Student: The target is plastocyanin from Halobacteriales: MERRRFIATVGSGVAAGIAGCLDVGGDPTGENEVGMTISKFRPKEIRVEPGTTVTFINTSSHTHTVTAFENATPDSVGFWSSGDFDSQSEAVSAWQNSGGGGLSPNDEFTFTFEEAATYPYFCIPHYRPEAGTGMEGRVVVEF

The starting binder is a nanobody, numbered sequentially along its chain: EVQLVESGGGVVQPGGSLRLSCVASRINISFAVMAWYRQTPGNQRDWLATIDVDGSTYYADSVKGRFTVSRDNAKNTVYLQMNSLRPEDTALYYCRDFLLDYWGQGTLVTVSS

In silico complex, binder last:
């Protein structure tokens, strides 16, 4: 049996999930889904074809964001983020002002990747690159 | 405009301690990833410590066990407690709002006999 999925983008269909999953820092496995644990995206890397909609699901008790690294996003695609901000600096500012772009427990964010490329992203409140343990992930879009 | 103001630097003998403060204005640090760095003349700024939104702390190997980062969100302030100071800790110390890339002006720590 599949749970109902919520897709928040234009043209979204019915969302479905896996019944009975526990919120213990691991995410249920689902096609084209990325879970957010206490401090990680799972899986860290997902591979999809152009035109695929990926669903990011917060299965933890913490608030997270899904925020593109702007410098690593193809110019033709443009910046993408939870909360739909125009730039990385605007997404970070909105988060730091009032938690903008935040995904509460059980919230979902979806994005459709049309162009083949690698799309790295991070969670603003848990980004720690010097410590080597920051909350980061990537979507690899390939034919 | 966001401002970060460090204080607490000074002259101390080897083995001594100092507590640095970084007071932020026009941001709410409870939503920020805050970090401490230091710089000696002619060198890049070296990362020392990070405290994330959930209060978890992370340290460079060179200071682990001697330095402690903390925050007081009610005072919008981040601290760096520096113990067992050594001459090689002499530097200009900066706090940083990591993702907005705001830096303070720095506070000088001199460790000398």
């Amino acid at each position: 049996m599949e749970r109902r999925r919520f897709i928040a983008t234009v043209g979204s269909g019915v969302a479905a999930g896996i019944a009975g999953c526990l919120d213990v820092g691991g995410d249920p496995t689902g096609e084209n889904e990325v879970g957010m644990t206490i401090s990680k995206f799972r899986p860290k890397e997902i591979r999809v074809e152009p035109g695929t909609t990926v669903t990011f699901i917060n299965t933890s008790s913490h608030t997270h964001t899904v925020t593109a690294f702007e410098n690593a996003t193809p110019d033709s695609v443009g910046f993408w983020s939870s909360g739909d901000f125009d730039s990385q600096s605007e997404a970070v500012s909105a988060w730091q002002n009032s938690g903008g772009g935040g995904l509460s427990p059980n919230d979902e964010f979806t994005f459709t990747f049309e162009e083949a490329a690698t799309y790295p992203y991070f969670c603003i409140p848990h980004y720690r690159p010097e410590a080597g343990t920051g909350m980061e992930g990537r979507v690899v879009v390939e034919f | 405009e966001v401002q970060l103001v460090e204080s607490g630097g000074g002259v101390v003998q080897p083995g001594g301690s100092l507590r640095l403060s970084c007071v932020a204005s026009r941001i709410n640090i409870s939503f920020a990833v805050m970090a401490w760095y230091r710089q000696t003349p002619g060198n890049q700024r070296d990362w020392l410590a990070t405290i994330d939104v959930d209060g978890s702390t992370y340290y460079a190997d060179s200071v682990k066990g001697r330095f402690t980062v903390s925050r007081d969100n009610a005072k919008n302030t981040v601290y760096l407690q520096m113990n067992s100071l050594r001459p090689e800790d002499t530097a200009l110390y900066y706090c940083r709002d990591f993702l907005l890339d705001y830096w303070g002006q720095g506070t000088l720590v001199t460790v000398s006999s």

Tutor: The structures and binding effects here are all computed, so experiments might show something different.

Student: How would you rate glutamate in place of the binder's Phe31, in CDR1?

Tutor: Very harmful, the predictions say. Phe31 rests against the target's Trp95, Gln96, Ser98 and Gly99, and its backbone hydrogen-bonds to Trp95. With glutamate, no reliable binding arrangement emerges. Partly burying a negative charge there is probably costly.

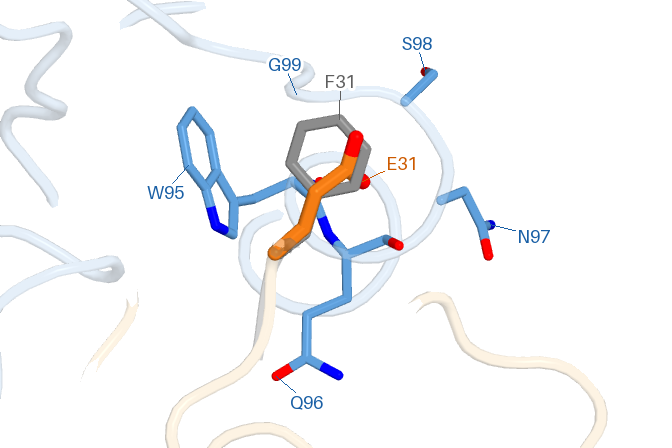
Glutamate (orange) in place of Phe31 (gray), laid onto the earlier pose near target Trp95 to Gly99 (blue). Each close-up shows one of several predicted models, with close polar atoms joined by dashes; the text follows the consensus of the predictions, so the two can differ.

Student: Gain, loss or no change from serine in place of Asp52, in CDR2?

Tutor: A large predicted loss. Asp52 forms a salt bridge with the target's Arg128. Serine cannot supply that charge, which may be why the variant's placement becomes uncertain.

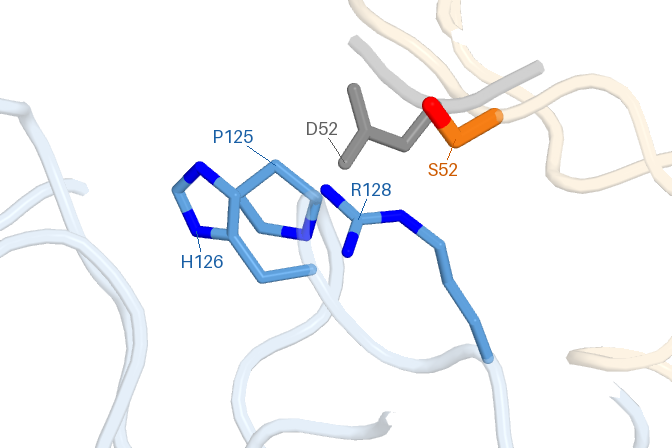
Serine in place of Asp52, with target Pro125, His126 and Arg128.

Student: Does lysine in place of Val33, in CDR1, reduce affinity?

Tutor: Yes, predicted affinity falls sharply. Val33 makes a nonpolar contact with the target's Pro125, whereas the lysine variant finds no convincing fit. A long, positive side chain presumably suits neither that proline nor nearby Arg128.

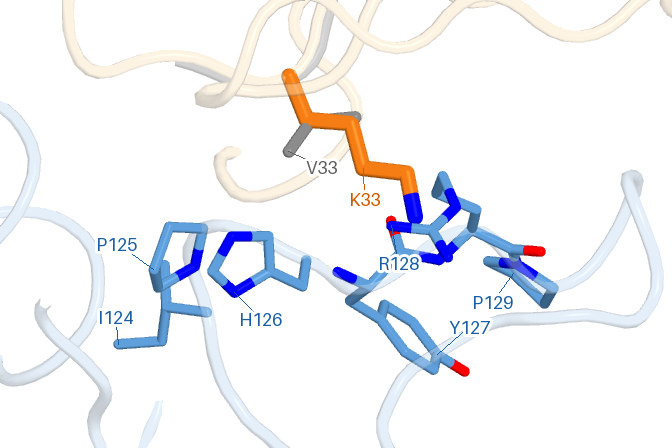
Lysine in place of Val33, laid onto the earlier pose near target Ile124 to Pro129.

Student: How does leucine in place of Phe31 rate?

Tutor: Highly beneficial in the model, making this variant the incumbent. Leucine keeps the backbone bond and the contacts with target Trp95, Gln96 and Ser98, but leaves Gly99. Elsewhere, the binder's Tyr58 gains a hydrogen bond to target Arg128. Leucine preserves a nonpolar surface, though these small changes hardly explain so large a gain.

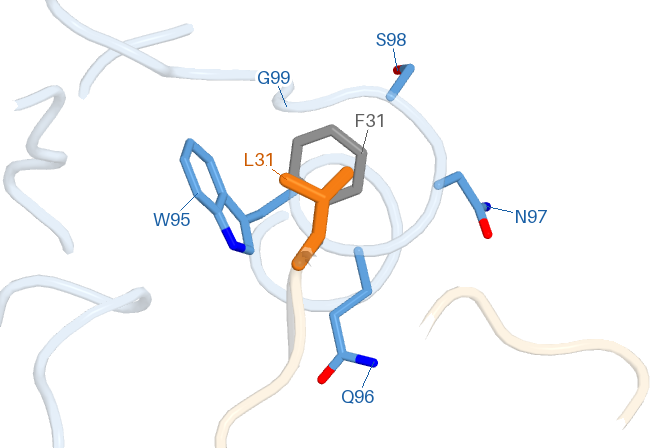
Leucine in place of Phe31, with target Trp95 to Gly99.

Student: Gain, loss or no change from aspartate in place of Tyr58, in CDR2?

Tutor: A predicted gain, so it joins Leu31 in the incumbent. Tyrosine hydrogen-bonds to target Arg128 and lies against Ala131. Aspartate stays beside Ala131, forms a salt bridge with Arg128 and hydrogen-bonds to Thr133, while the binder's Asp52 now touches target His126. These additions apparently outweigh losing binder Trp47's contact with Ala131 and binder Arg96's salt bridge to target Glu130.

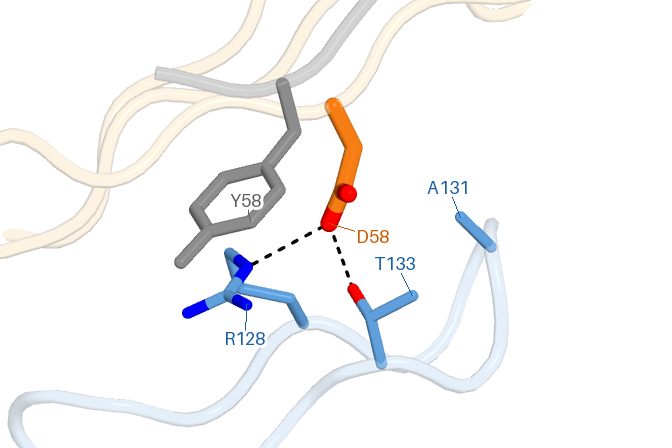
Aspartate in place of Tyr58, with target Arg128, Ala131 and Thr133.

Student: Does glutamate in place of Phe98, in CDR3, weaken binding?

Tutor: Yes, computed binding is far weaker. The ring lies against the target's Tyr127, Pro129 and Glu130. With glutamate, the nanobody docks differently, and the new residue makes a backbone hydrogen bond to target Lys40. Repulsion from Glu130 is a plausible cause.

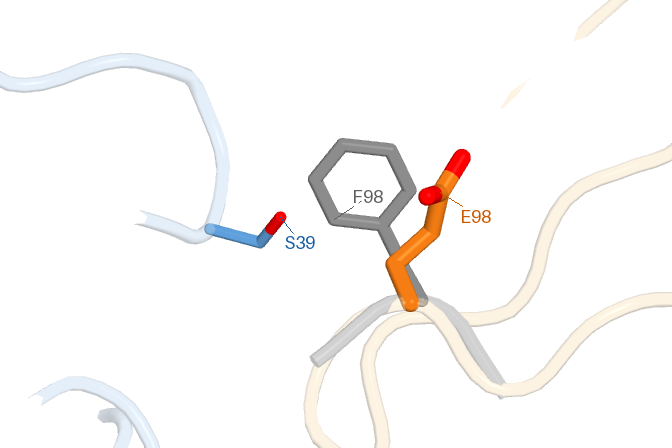
Glutamate in place of Phe98, with the old binder laid onto the new pose near target Ser39.

Student: What is your rating for glutamine in place of Asp97, also in CDR3?

Tutor: Neutral, by the predictions, so Asp97 stays. Both residues hydrogen-bond to the target's Gln96, suggesting that this contact needs no charge.

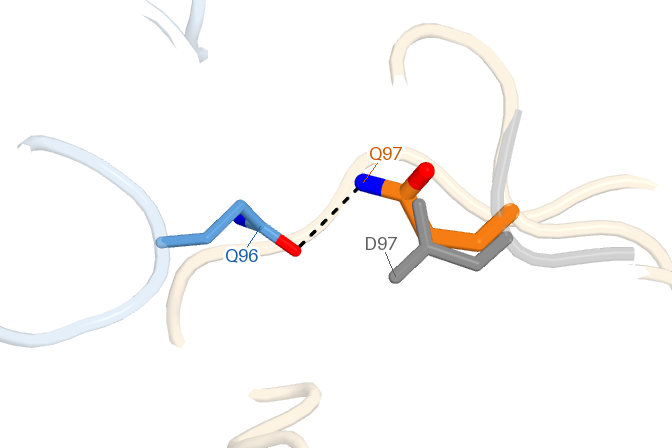
Glutamine in place of Asp97, with target Gln96.

Student: Gain, loss or no change from glutamine in place of Leu31?

Tutor: A heavy predicted loss. Leucine's hold on target Trp95, Gln96 and Ser98 gives way to no lasting contact, and the nanobody shifts. Binder Tyr37 loses its hydrogen bond to target Glu130, while binder Thr50 and Asp54 part from Arg128 and His62, respectively. Glutamine may offer too little nonpolar surface to anchor the loop.

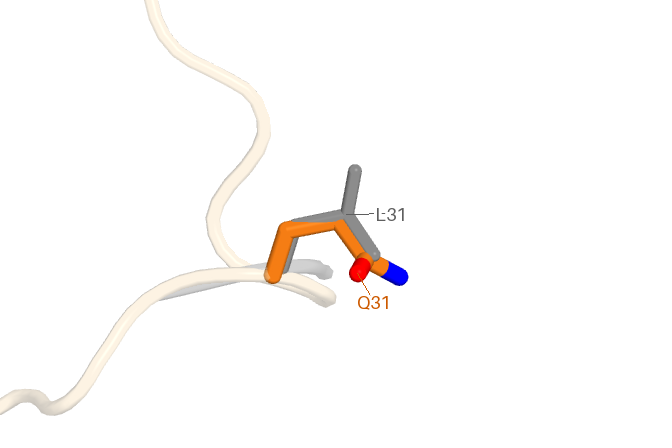
Glutamine in place of Leu31, with the old binder laid onto the new pose and no target residue close enough to draw.

Student: Does valine in place of Ala32, in CDR1, lower affinity?

Tutor: Yes, modelled affinity drops steeply. Alanine only grazes the target's Gln96. Valine meets Arg128 instead, and the binder's Asp54 loses contact with target His62. That switch of neighbors suggests the branched side chain disturbs how the binder sits.

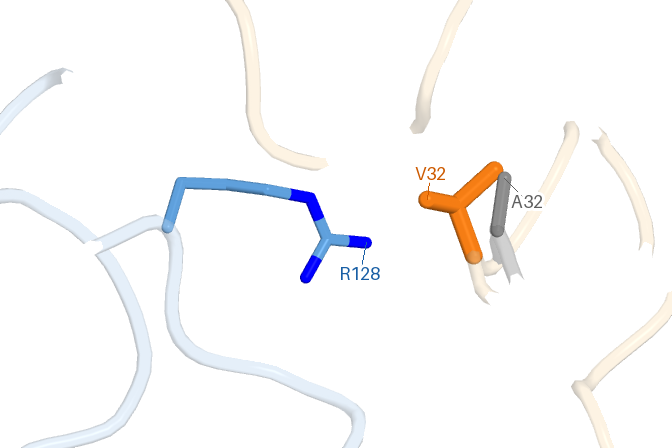
Valine in place of Ala32, with the old binder laid onto the new pose near target Arg128.

Student: How would you rate asparagine in place of Ser56, in CDR2?

Tutor: Beneficial, as predicted, and it is carried forward with Leu31 and Asp58. Serine just brushes the target's Arg128, and asparagine brushes both Arg128 and His126. Such faint contacts leave the gain unexplained.

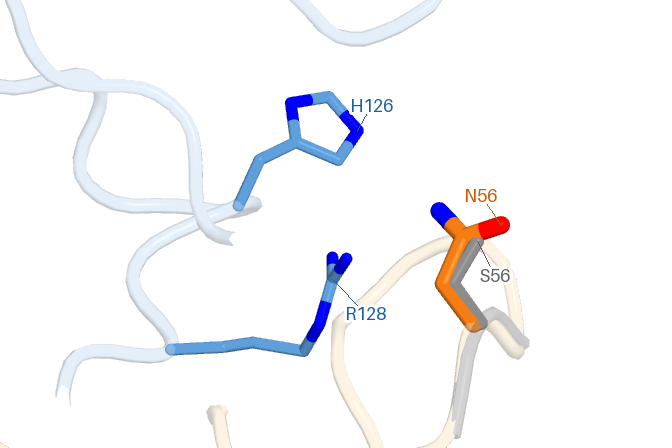
Asparagine in place of Ser56, with target His126 and Arg128.

Student: Gain, loss or no change from tyrosine in place of Leu31?

Tutor: No real change is predicted, and leucine stays. Tyrosine keeps the backbone bond and the contacts with target Trp95, Gln96 and Ser98, and reaches Gly99 too. Its ring seems to serve as well as leucine's hydrocarbon.

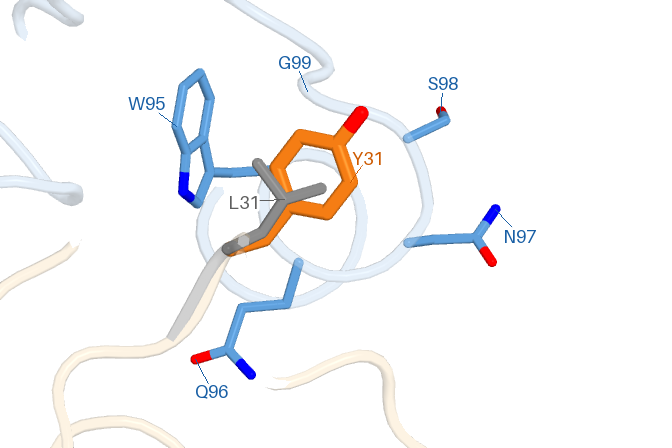
Tyrosine in place of Leu31, with target Trp95 to Gly99.

Student: Does putting tyrosine back in place of Asp58 reduce affinity?

Tutor: Yes, predicted affinity decreases greatly. The salt bridge to target Arg128 becomes a hydrogen bond, the Thr133 contacts vanish, and binder Thr50 leaves Arg128. Binder Trp47 and Arg96 recover their links to Ala131 and Glu130, but that appears poor compensation for the carboxylate.

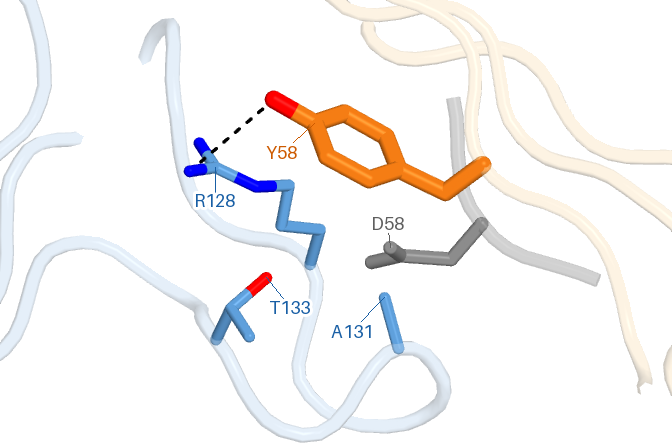
Tyrosine in place of Asp58, with target Arg128, Ala131 and Thr133.

Student: How does arginine in place of Leu31 rate?

Tutor: Neutral in the model, so the incumbent stands. Arginine keeps leucine's contacts, touches target Gly99 and adds hydrogen bonds to the backbone of Trp95, Gln96 and Asn97. Perhaps its long stem supplies the packing that glutamate and glutamine cannot, while the new bonds merely repay the cost of taking its charge out of water.

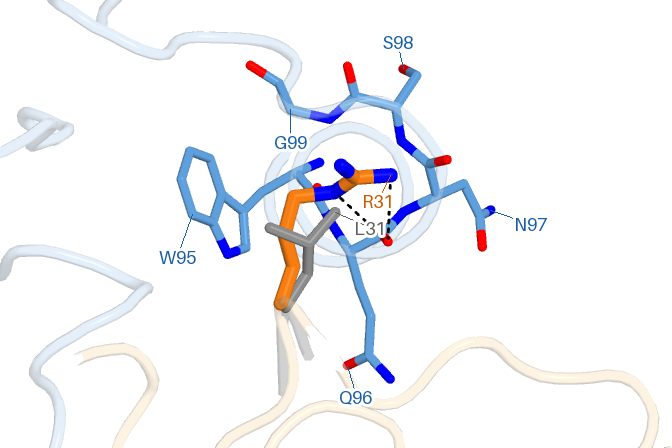
Arginine in place of Leu31, with target Trp95 to Gly99.

Student: Gain, loss or no change from restoring phenylalanine in place of Leu31?

Tutor: No appreciable change in the prediction, and leucine remains. Phenylalanine makes the same contacts, plus target Gly99. Leucine's earlier advantage does not reappear with Asp58 and Asn56 present, so it may depend on the rest of the binder.

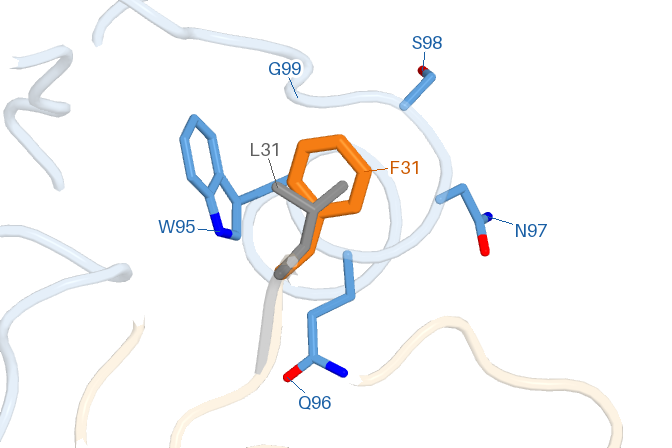
Phenylalanine in place of Leu31, with target Trp95 to Gly99.

Student: Does glycine in place of Phe98 weaken binding?

Tutor: No, predicted binding seems steady, and Phe98 is kept. Glycine loses target Tyr127 and only skims Pro129 and Glu130. Binder Leu31, Leu99 and Leu100 also lose contact with Ser98, Tyr127 and Gln96, respectively. In exchange, binder Ala32, Val33 and Tyr37 settle against Gln96, Arg128 and Glu130. The ring therefore looks dispensable, and glutamate's trouble here more likely comes from its charge.

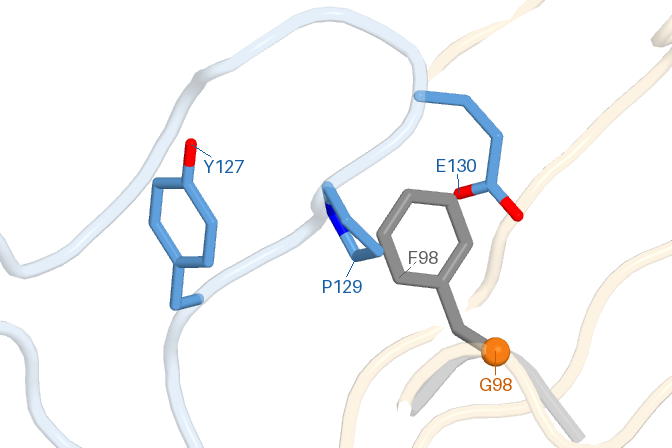
Glycine in place of Phe98, with target Tyr127, Pro129 and Glu130.

Student: Which design is best overall?

Tutor: The incumbent with the Leu31, Asn56 and Asp58 mutations. It has a confidently modelled interface and is predicted to bind far better than the start: EVQLVESGGGVVQPGGSLRLSCVASRINISLAVMAWYRQTPGNQRDWLATIDVDGNTDYADSVKGRFTVSRDNAKNTVYLQMNSLRPEDTALYYCRDFLLDYWGQGTLVTVSS

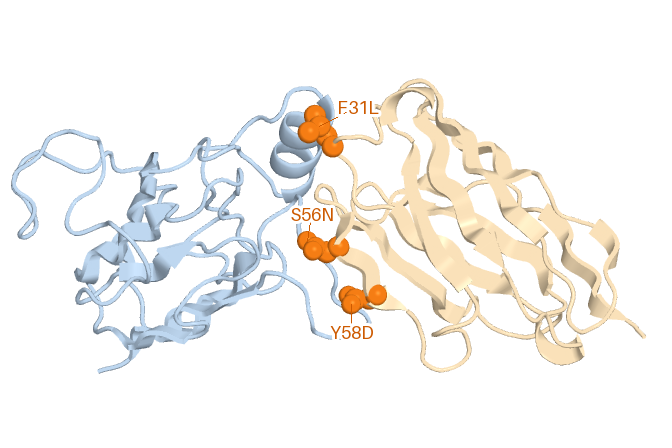
The final complex, with the target pale blue, the binder pale orange and side chains that differ from the start as orange spheres.

Student: What does this target want from a binder?

Tutor: The predictions favor aspartates at binder positions 52 and 58, both pairing with target Arg128, and asparagine over serine at 56. Position 31 needs a substantial side chain against target Trp95 and Gln96: leucine, phenylalanine, tyrosine or arginine. Small, nonpolar Ala32 and Val33 suit the rest of that loop. Position 97 accepts aspartate or glutamine, and 98 accepts phenylalanine or glycine.

Other modelled contacts go untested by mutation. Binder Val53 bonds backbone to backbone with target Pro125, Asp54 hydrogen-bonds to His62 and His126, and Leu99 nestles among Val92, Phe122, Ile124 and Tyr127.

The predictions argue against glutamate or glutamine at 31, valine at 32, lysine at 33, glutamate at 98, and giving up either aspartate that pairs with Arg128.